# Interface mutations in a minibinder against a TonB C-terminal domain-containing protein

The target was a TonB C-terminal domain-containing protein from Bacteroidota, possibly a single domain of it. The site comprised a hydrophobic N-terminal helix, a basic loop, an acidic helix and loop, and a region surrounding a tryptophan. The binder had 68 residues and two helices.

Target sequence: MKKLLLICLILASAGSSFAQKKKRILIESADQVITEAVKELDEEVQGPEGKIYIFMQEYSITGKFTFDITIHEKGYVATVFVVENDGGSIQSQNRLKDFIKDYRFWFKTPKGKDYKFQYVFNFN

Starting binder sequence: NDDEDDEAMMREIRSIQIRIIIYSIILIILLELAEKGSSPEIERMISDTEAHIASLQRKLPRPQAAMQ

Predicted starting complex, target first:
Amino acid sequence: MKKLLLICLILASAGSSFAQKKKRILIESADQVITEAVKELDEEVQGPEGKIYIFMQEYSITGKFTFDITIHEKGYVATVFVVENDGGSIQSQNRLKDFIKDYRFWFKTPKGKDYKFQYVFNFN
Amino acid sequence: NDDEDDEAMMREIRSIQIRIIIYSIILIILLELAEKGSSPEIERMISDTEAHIASLQRKLPRPQAAMQ
Repeated sequence: MKKLLLICLILASAGSSFAQKKKRILIESADQVITEAVKELDEEVQGPEGKIYIFMQEYSITGKFTFDITIHEKGYVATVFVVENDGGSIQSQNRLKDFIKDYRFWFKTPKGKDYKFQYVFNFN
Repeated sequence: NDDEDDEAMMREIRSIQIRIIIYSIILIILLELAEKGSSPEIERMISDTEAHIASLQRKLPRPQAAMQ
């Protein structure tokens, strides 16, 4: 009974998001691109439904990985450079690197401009 | 090409929303079972279901009208 009202609020919140958009948002500002990219990665490393969390659990990835990530047009990852690996196996590093290279962000970025940032994946 | 990429991403968003609805229905059923006779197993299933919903909600883009 007492949680039924909460469930209705959850469904209403989800429905509002559902009605919002037909297309991905274009973000041009470097500060906003980096902010949104970090925010999205932060959400996707969290369980139980984060894509990176699920991948990490599936392959038992442990360690602390620092990557330089370059976002290309349309929110695609162009390059991933391994800056540091603390405590992770080479196999784990390569698996995570390959997964991030195939990652696509929720937002779009303009053609002809790359956005570079560093991100730390801490799976300890 | 751009329209296809946008539609694929929007389908993923719709899938997340549908999963939230499914978990919410499961949560309703679990809460009714808990009123009839709670057990540690039912309470754990409630907690797990709530965690799935919260995680899925965090993955959704925030609605622009509600944020700004």

All structures and outcomes below were predicted by a model, and none was tested experimentally. Each candidate was made from the running best, initially the starting binder. Residues belong to the binder unless identified as the target's.

## Contacts with the N-terminal helix, tryptophan and acidic loop

Tyr23Asp + Leu60Ile was computed to be strongly unfavorable. Tyr23 had only grazed target Glu49, and Leu60 target Ser17, yet the candidate could not be placed reliably. These marginal contacts did not explain the result.

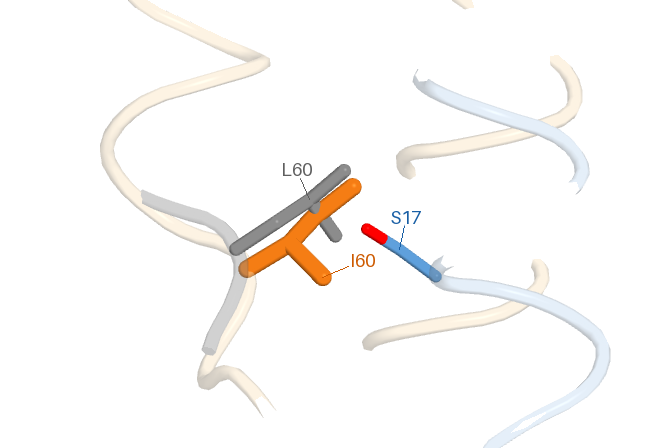
Leu60Ile near target Ser17, with the old side chain in gray, the new one in orange and the target in blue. Throughout, dashed lines are the polar contacts of just the one model drawn; the text goes by what most predictions agree on, which may be fewer bonds.

Glu50Gly + Ala51Val + Ile53Tyr, on helix 2, was computed to be neutral and was not kept. Position 50 stayed off the interface, and valine, like alanine, lay against target Pro48. Tyr53 preserved packing with target Ile10, reached target Ser13 and hydrogen-bonded to that helix's backbone. Losses elsewhere, including the salt bridge from Asp5 to target Arg104, may have offset these gains.

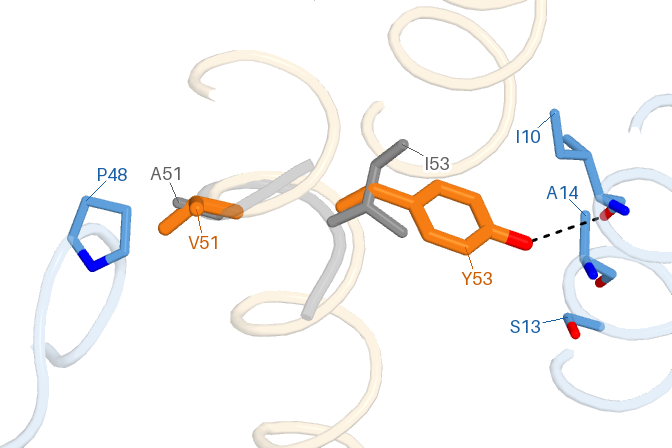
Ile53Tyr and Ala51Val with target Ile10, Ser13, Ala14 and Pro48.

For Ile13Val + Tyr23Met, the computed effect was strongly unfavorable, and no dependable complex emerged. Ile13 had rested against target Trp106, which the shorter valine might reach less well. However, both replacements of Tyr23 had now accompanied a poor result, so that position could equally have been responsible.

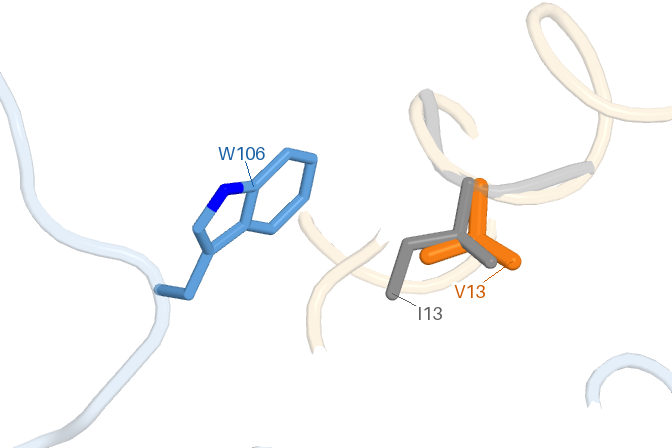
Ile13Val beside target Trp106.

Ala8Ser + Gln17Arg + His52Gly was computed to be highly unfavorable, leaving the binder's placement uncertain. Ala8 had been peripheral, whereas Gln17 had contacted target Phe18, and His52 had met target Pro48 while hydrogen-bonding to target Glu49. Glycine would remove those histidine contacts and could destabilize helix 2, although its effect was not isolated.

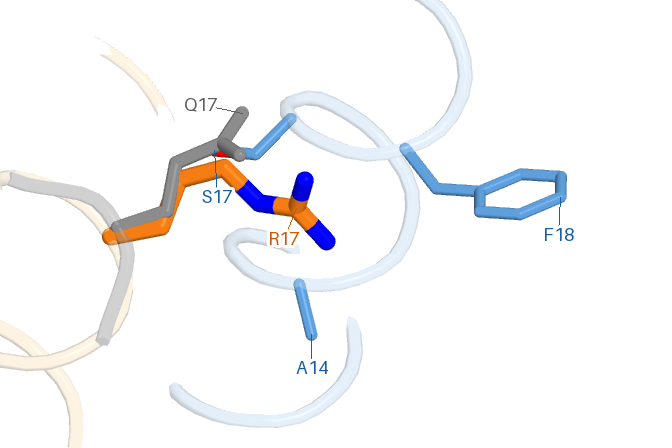
Gln17Arg with target Ala14, Ser17 and Phe18.

The candidate Leu31Ala + Ile46Val + Ser55Arg was computed to be strongly unfavorable and lacked a well-defined binding mode. Leu31 had lain against target Lys3, and Ile46 had no stable partner. Ser55 had hydrogen-bonded to the backbone of target Gly47 and Glu49, a close approach that probably left little room for arginine.

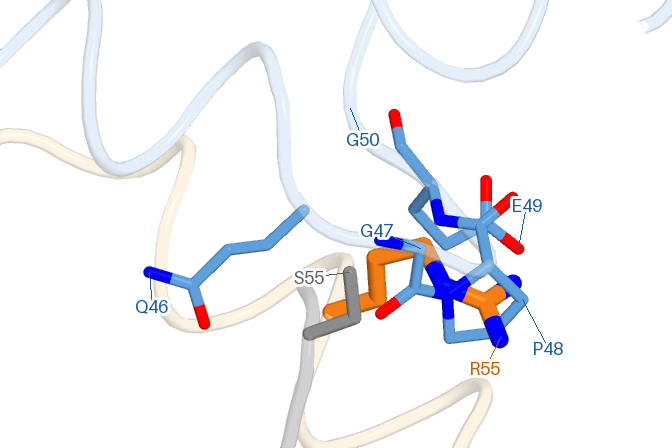
Ser55Arg beside the target loop from Gln46 to Gly50.

Ser24Ala + Lys59Leu was computed to be favorable and became the running best. Leu59 gave up lysine's salt bridge to target Glu44 and hydrogen bond to the target Glu49 backbone, but nestled among target Glu43, Glu44, Glu49 and Gly50. Position 24 remained marginal. Packing against the glutamates' methylene groups may have helped, as may alanine's preference for helices.

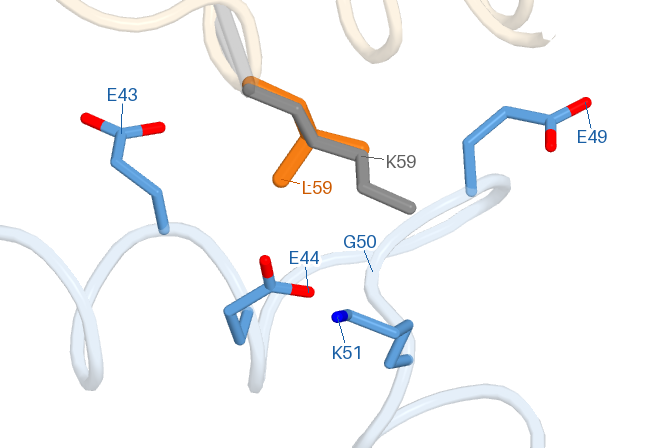
Lys59Leu with target Glu43, Glu44, Glu49, Gly50 and Lys51.

Ile28Leu + Pro61Ala was computed to be strongly favorable and was carried forward. Position 28 stayed against target Ile7, while Ala61 lost proline's contact with target Trp106. Elsewhere, Asp5 gained a salt bridge to target Arg24 and packing with target Tyr76. Removing a helical proline may have let the binder settle better, but the two mutations were not separated.

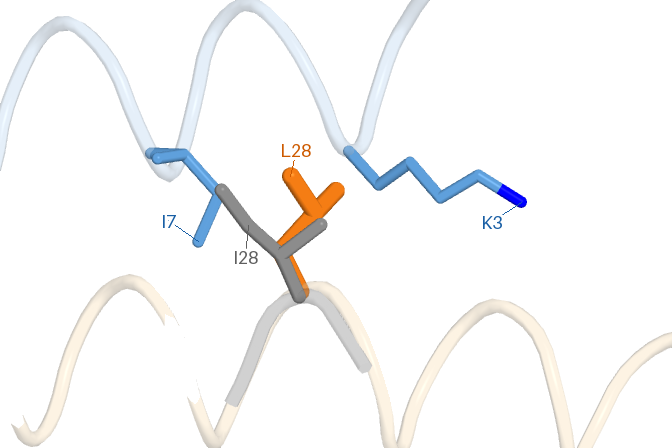
Ile28Leu with target Lys3 and Ile7.

## Charged patches and neighboring positions

The computed effect of Glu12Met + Arg19Tyr + Leu56Ile was strongly unfavorable, with no reliable docking. Glu12 had paired with target Lys51 and hydrogen-bonded to target Trp106. Arg19 had paired with target Glu49, which Leu56 also touched. Removing complementary charges was a plausible cause.

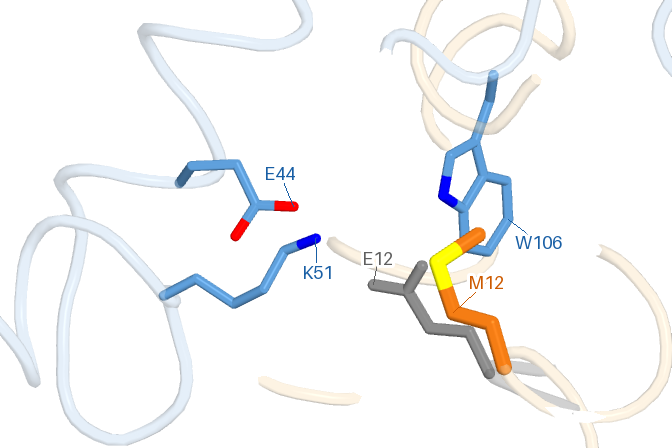
Glu12Met with target Glu44, Lys51 and Trp106.

Ser55Thr + Arg62Tyr + Ala65Lys was computed to be highly unfavorable. Tyr62 offered packing and hydrogen bonds to the target backbone in place of arginine's salt bridges with target Glu40, Glu43 and Glu44, probably a poor exchange on an acidic surface. Position 65 also lost its backbone pairing with target Lys23, and the hydrogen bond from position 55 moved from target Glu49 to Gly47.

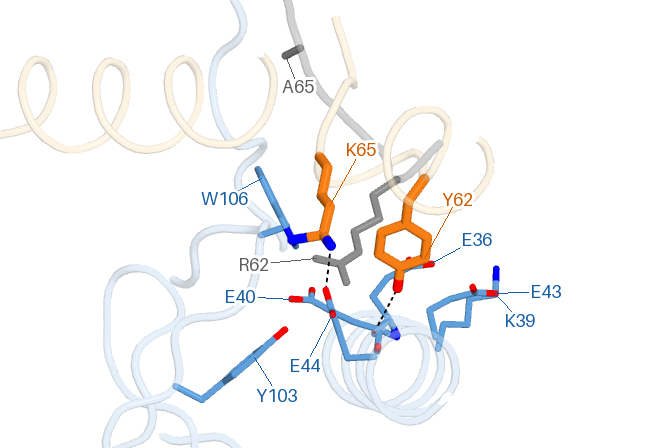
Arg62Tyr and Ala65Lys with target residues including Glu36, Lys39, Glu40, Glu43 and Glu44.

Asp3Glu + Ile18Met was computed to make no appreciable difference and was not retained. Neither helix 1 position engaged the target steadily before or after these conservative mutations.

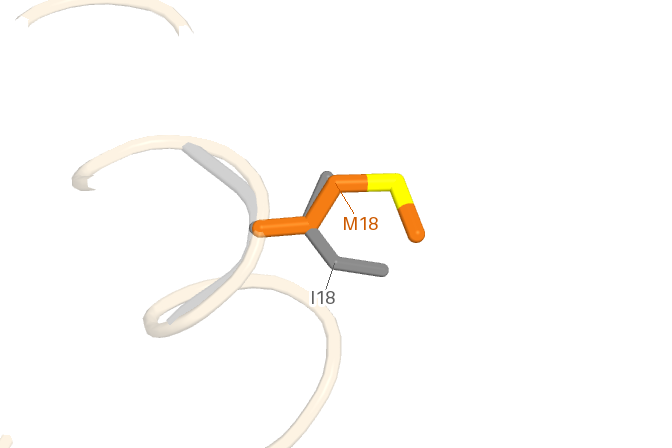
Ile18Met, with no target residue near enough to be drawn.

Met9Gln + Glu32Asp + Leu60Lys was computed to be unfavorable. Gln9 stayed against target Arg24 and Trp106 but lost methionine's contacts with target Lys22 and Lys23, and the shorter Asp32 no longer paired with target Lys3. New hydrogen bonds, from Gln9 to the target Trp106 backbone and from Lys60 to target Ser17, apparently did not compensate.

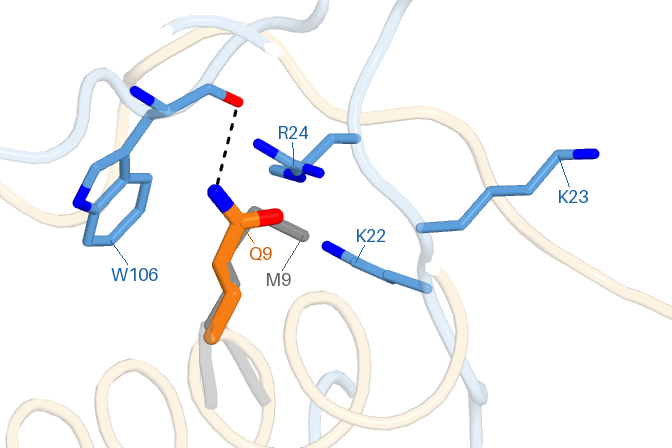
Met9Gln with target Lys22, Lys23, Arg24 and Trp106.

## Helix 1 and the end of helix 2

For Ile21Met + Leu31His, the computed outcome was neutral, and the running best stood. Met21 extended its packing from target Leu11 to Ala14 and Phe18, while His31 preserved the contact with target Lys3. Glu32 and Glu35 lost their salt bridges to that lysine, possibly cancelling the gain.

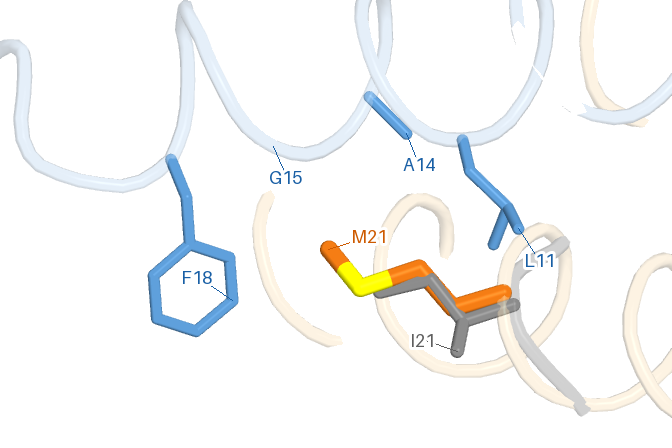
Ile21Met with target Leu11, Ala14, Gly15 and Phe18.

Asp3Glu + Ser15Asn + Pro63Ala was computed to be favorable and became the running best. Positions 3 and 15 remained off the interface. Pro63 had touched target Ile25 and Glu36, whereas Ala63 met target Trp106. Salt bridges also formed from Asp2 to target Lys74 and from Arg58 to target Glu43. Replacing another helical proline was the likeliest explanation, although it was not tested alone.

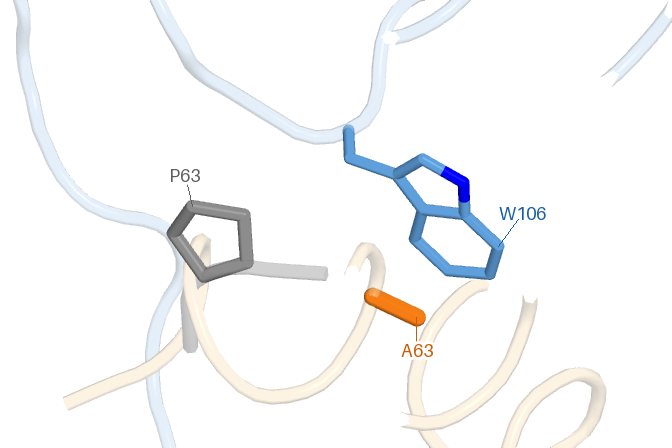
Pro63Ala beside target Trp106.

Gln17Thr + Glu35Gln was computed to be neutral and was set aside. Thr17 still lay against target Ala14 and Phe18, trading a hydrogen bond to the target Ala14 backbone for one to target Ser17. Gln35 lost the salt bridge to target Lys3, suggesting that this pairing was dispensable.

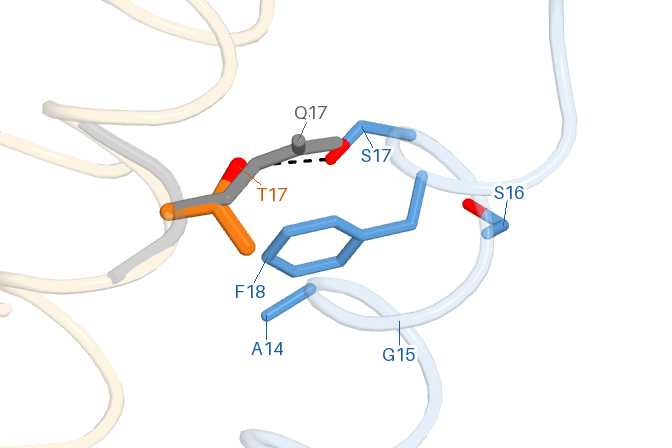
Gln17Thr with target residues Ala14 through Phe18.

## The tryptophan and its flanking loops

The combination Met9Val + Glu35Trp + Ser55Tyr was computed to be unfavorable. Val9 kept contact with target Arg24 and Trp106, but Trp35 disengaged from target Lys3, and Glu32 lost its salt bridge there. Tyr55 reached beyond serine's partners to target Glu43 and Gly50, while Ala51 left target Pro48. The bulky ring may have disturbed the fit despite its wider contacts.

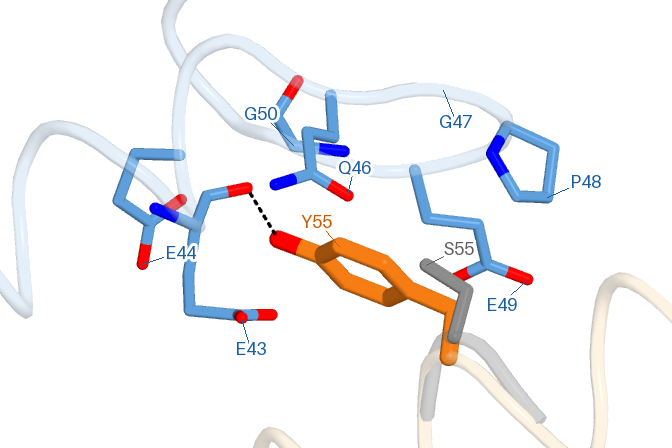
Ser55Tyr with target Glu43, Glu44 and Gln46 through Gly50.

Asp5Glu + Glu12Asp + Ala66Ser was computed to be strongly unfavorable, and the binder shifted on the target. Glu5 kept target Arg24 but lost target Tyr76 and Arg104. Asp12 left target Lys51 and Trp106 for target Arg104, and Ser66 lost alanine's contacts with target Ile25 and Trp106. Because charge was conserved, side-chain length may have mattered, though Ala66Ser could also have contributed.

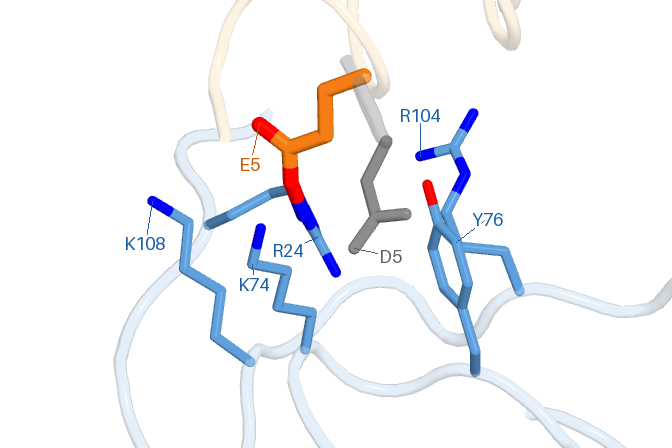
Asp5Glu with target Arg24, Lys74, Tyr76, Arg104 and Lys108.

Ala63Arg + Ala66Leu was computed to be neutral and was not adopted. Arg63 paired with target Glu44 but approached the like-charged target Lys51. Leu66 kept its backbone hydrogen bond to target Ile25 and added packing there and with target Glu36. Both still touched target Trp106, but Glu12 and Ile13 no longer packed against it, perhaps balancing the gains.

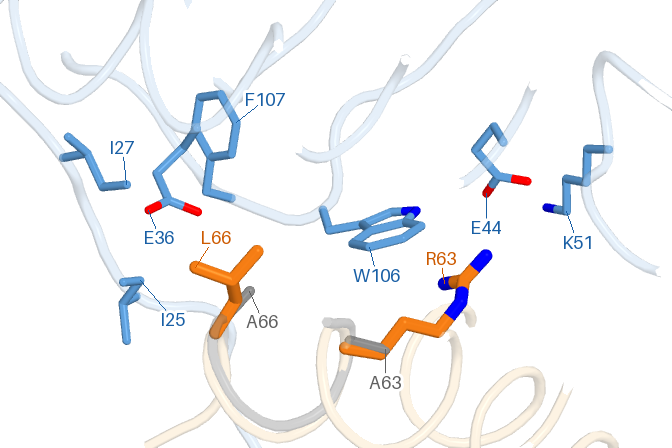
Ala66Leu and Ala63Arg with target residues including Ile25, Glu36, Glu44, Lys51 and Trp106.

## The whole interface

The best design combined Ser24Ala + Lys59Leu, Ile28Leu + Pro61Ala, and Asp3Glu + Ser15Asn + Pro63Ala. It was computed to be far more favorable than the start, with a confidently predicted interface.

Final binder sequence: NDEEDDEAMMREIRNIQIRIIIYAIILLILLELAEKGSSPEIERMISDTEAHIASLQRLLARAQAAMQ

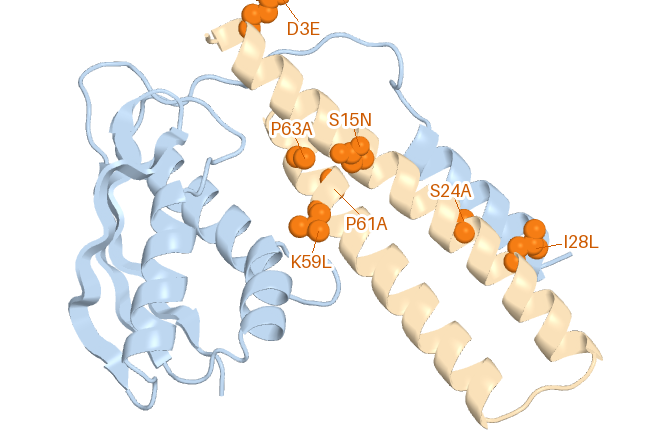
The final complex, with the target in pale blue, the binder in pale orange and side chains differing from the start as orange spheres.

The predictions favored matching each target patch with complementary chemistry. Acidic Asp2, Asp5, Asp6 and Glu12 faced the target's basic residues, while Arg19, Arg58 and Arg62 faced its glutamates. Nonpolar Met9, Ile13, Ala63 and Ala66 surrounded target Trp106, and aliphatic residues at positions 20, 21, 24, 27, 28 and 53 lined the target's N-terminal helix. Along the acidic loop, the favored arrangement was His52, a small Ser55 and a nonpolar Leu59, followed by alanines rather than prolines at 61 and 63.

The predictions disfavored candidates that enlarged Ser55, replaced Met9, Glu12, Tyr23 or Leu60, or altered Asp5, Ile13, Arg19, His52 or Arg62. Because mutations always came in groups, these positional preferences remained inferences. Added contacts from larger side chains did not by themselves improve predicted binding.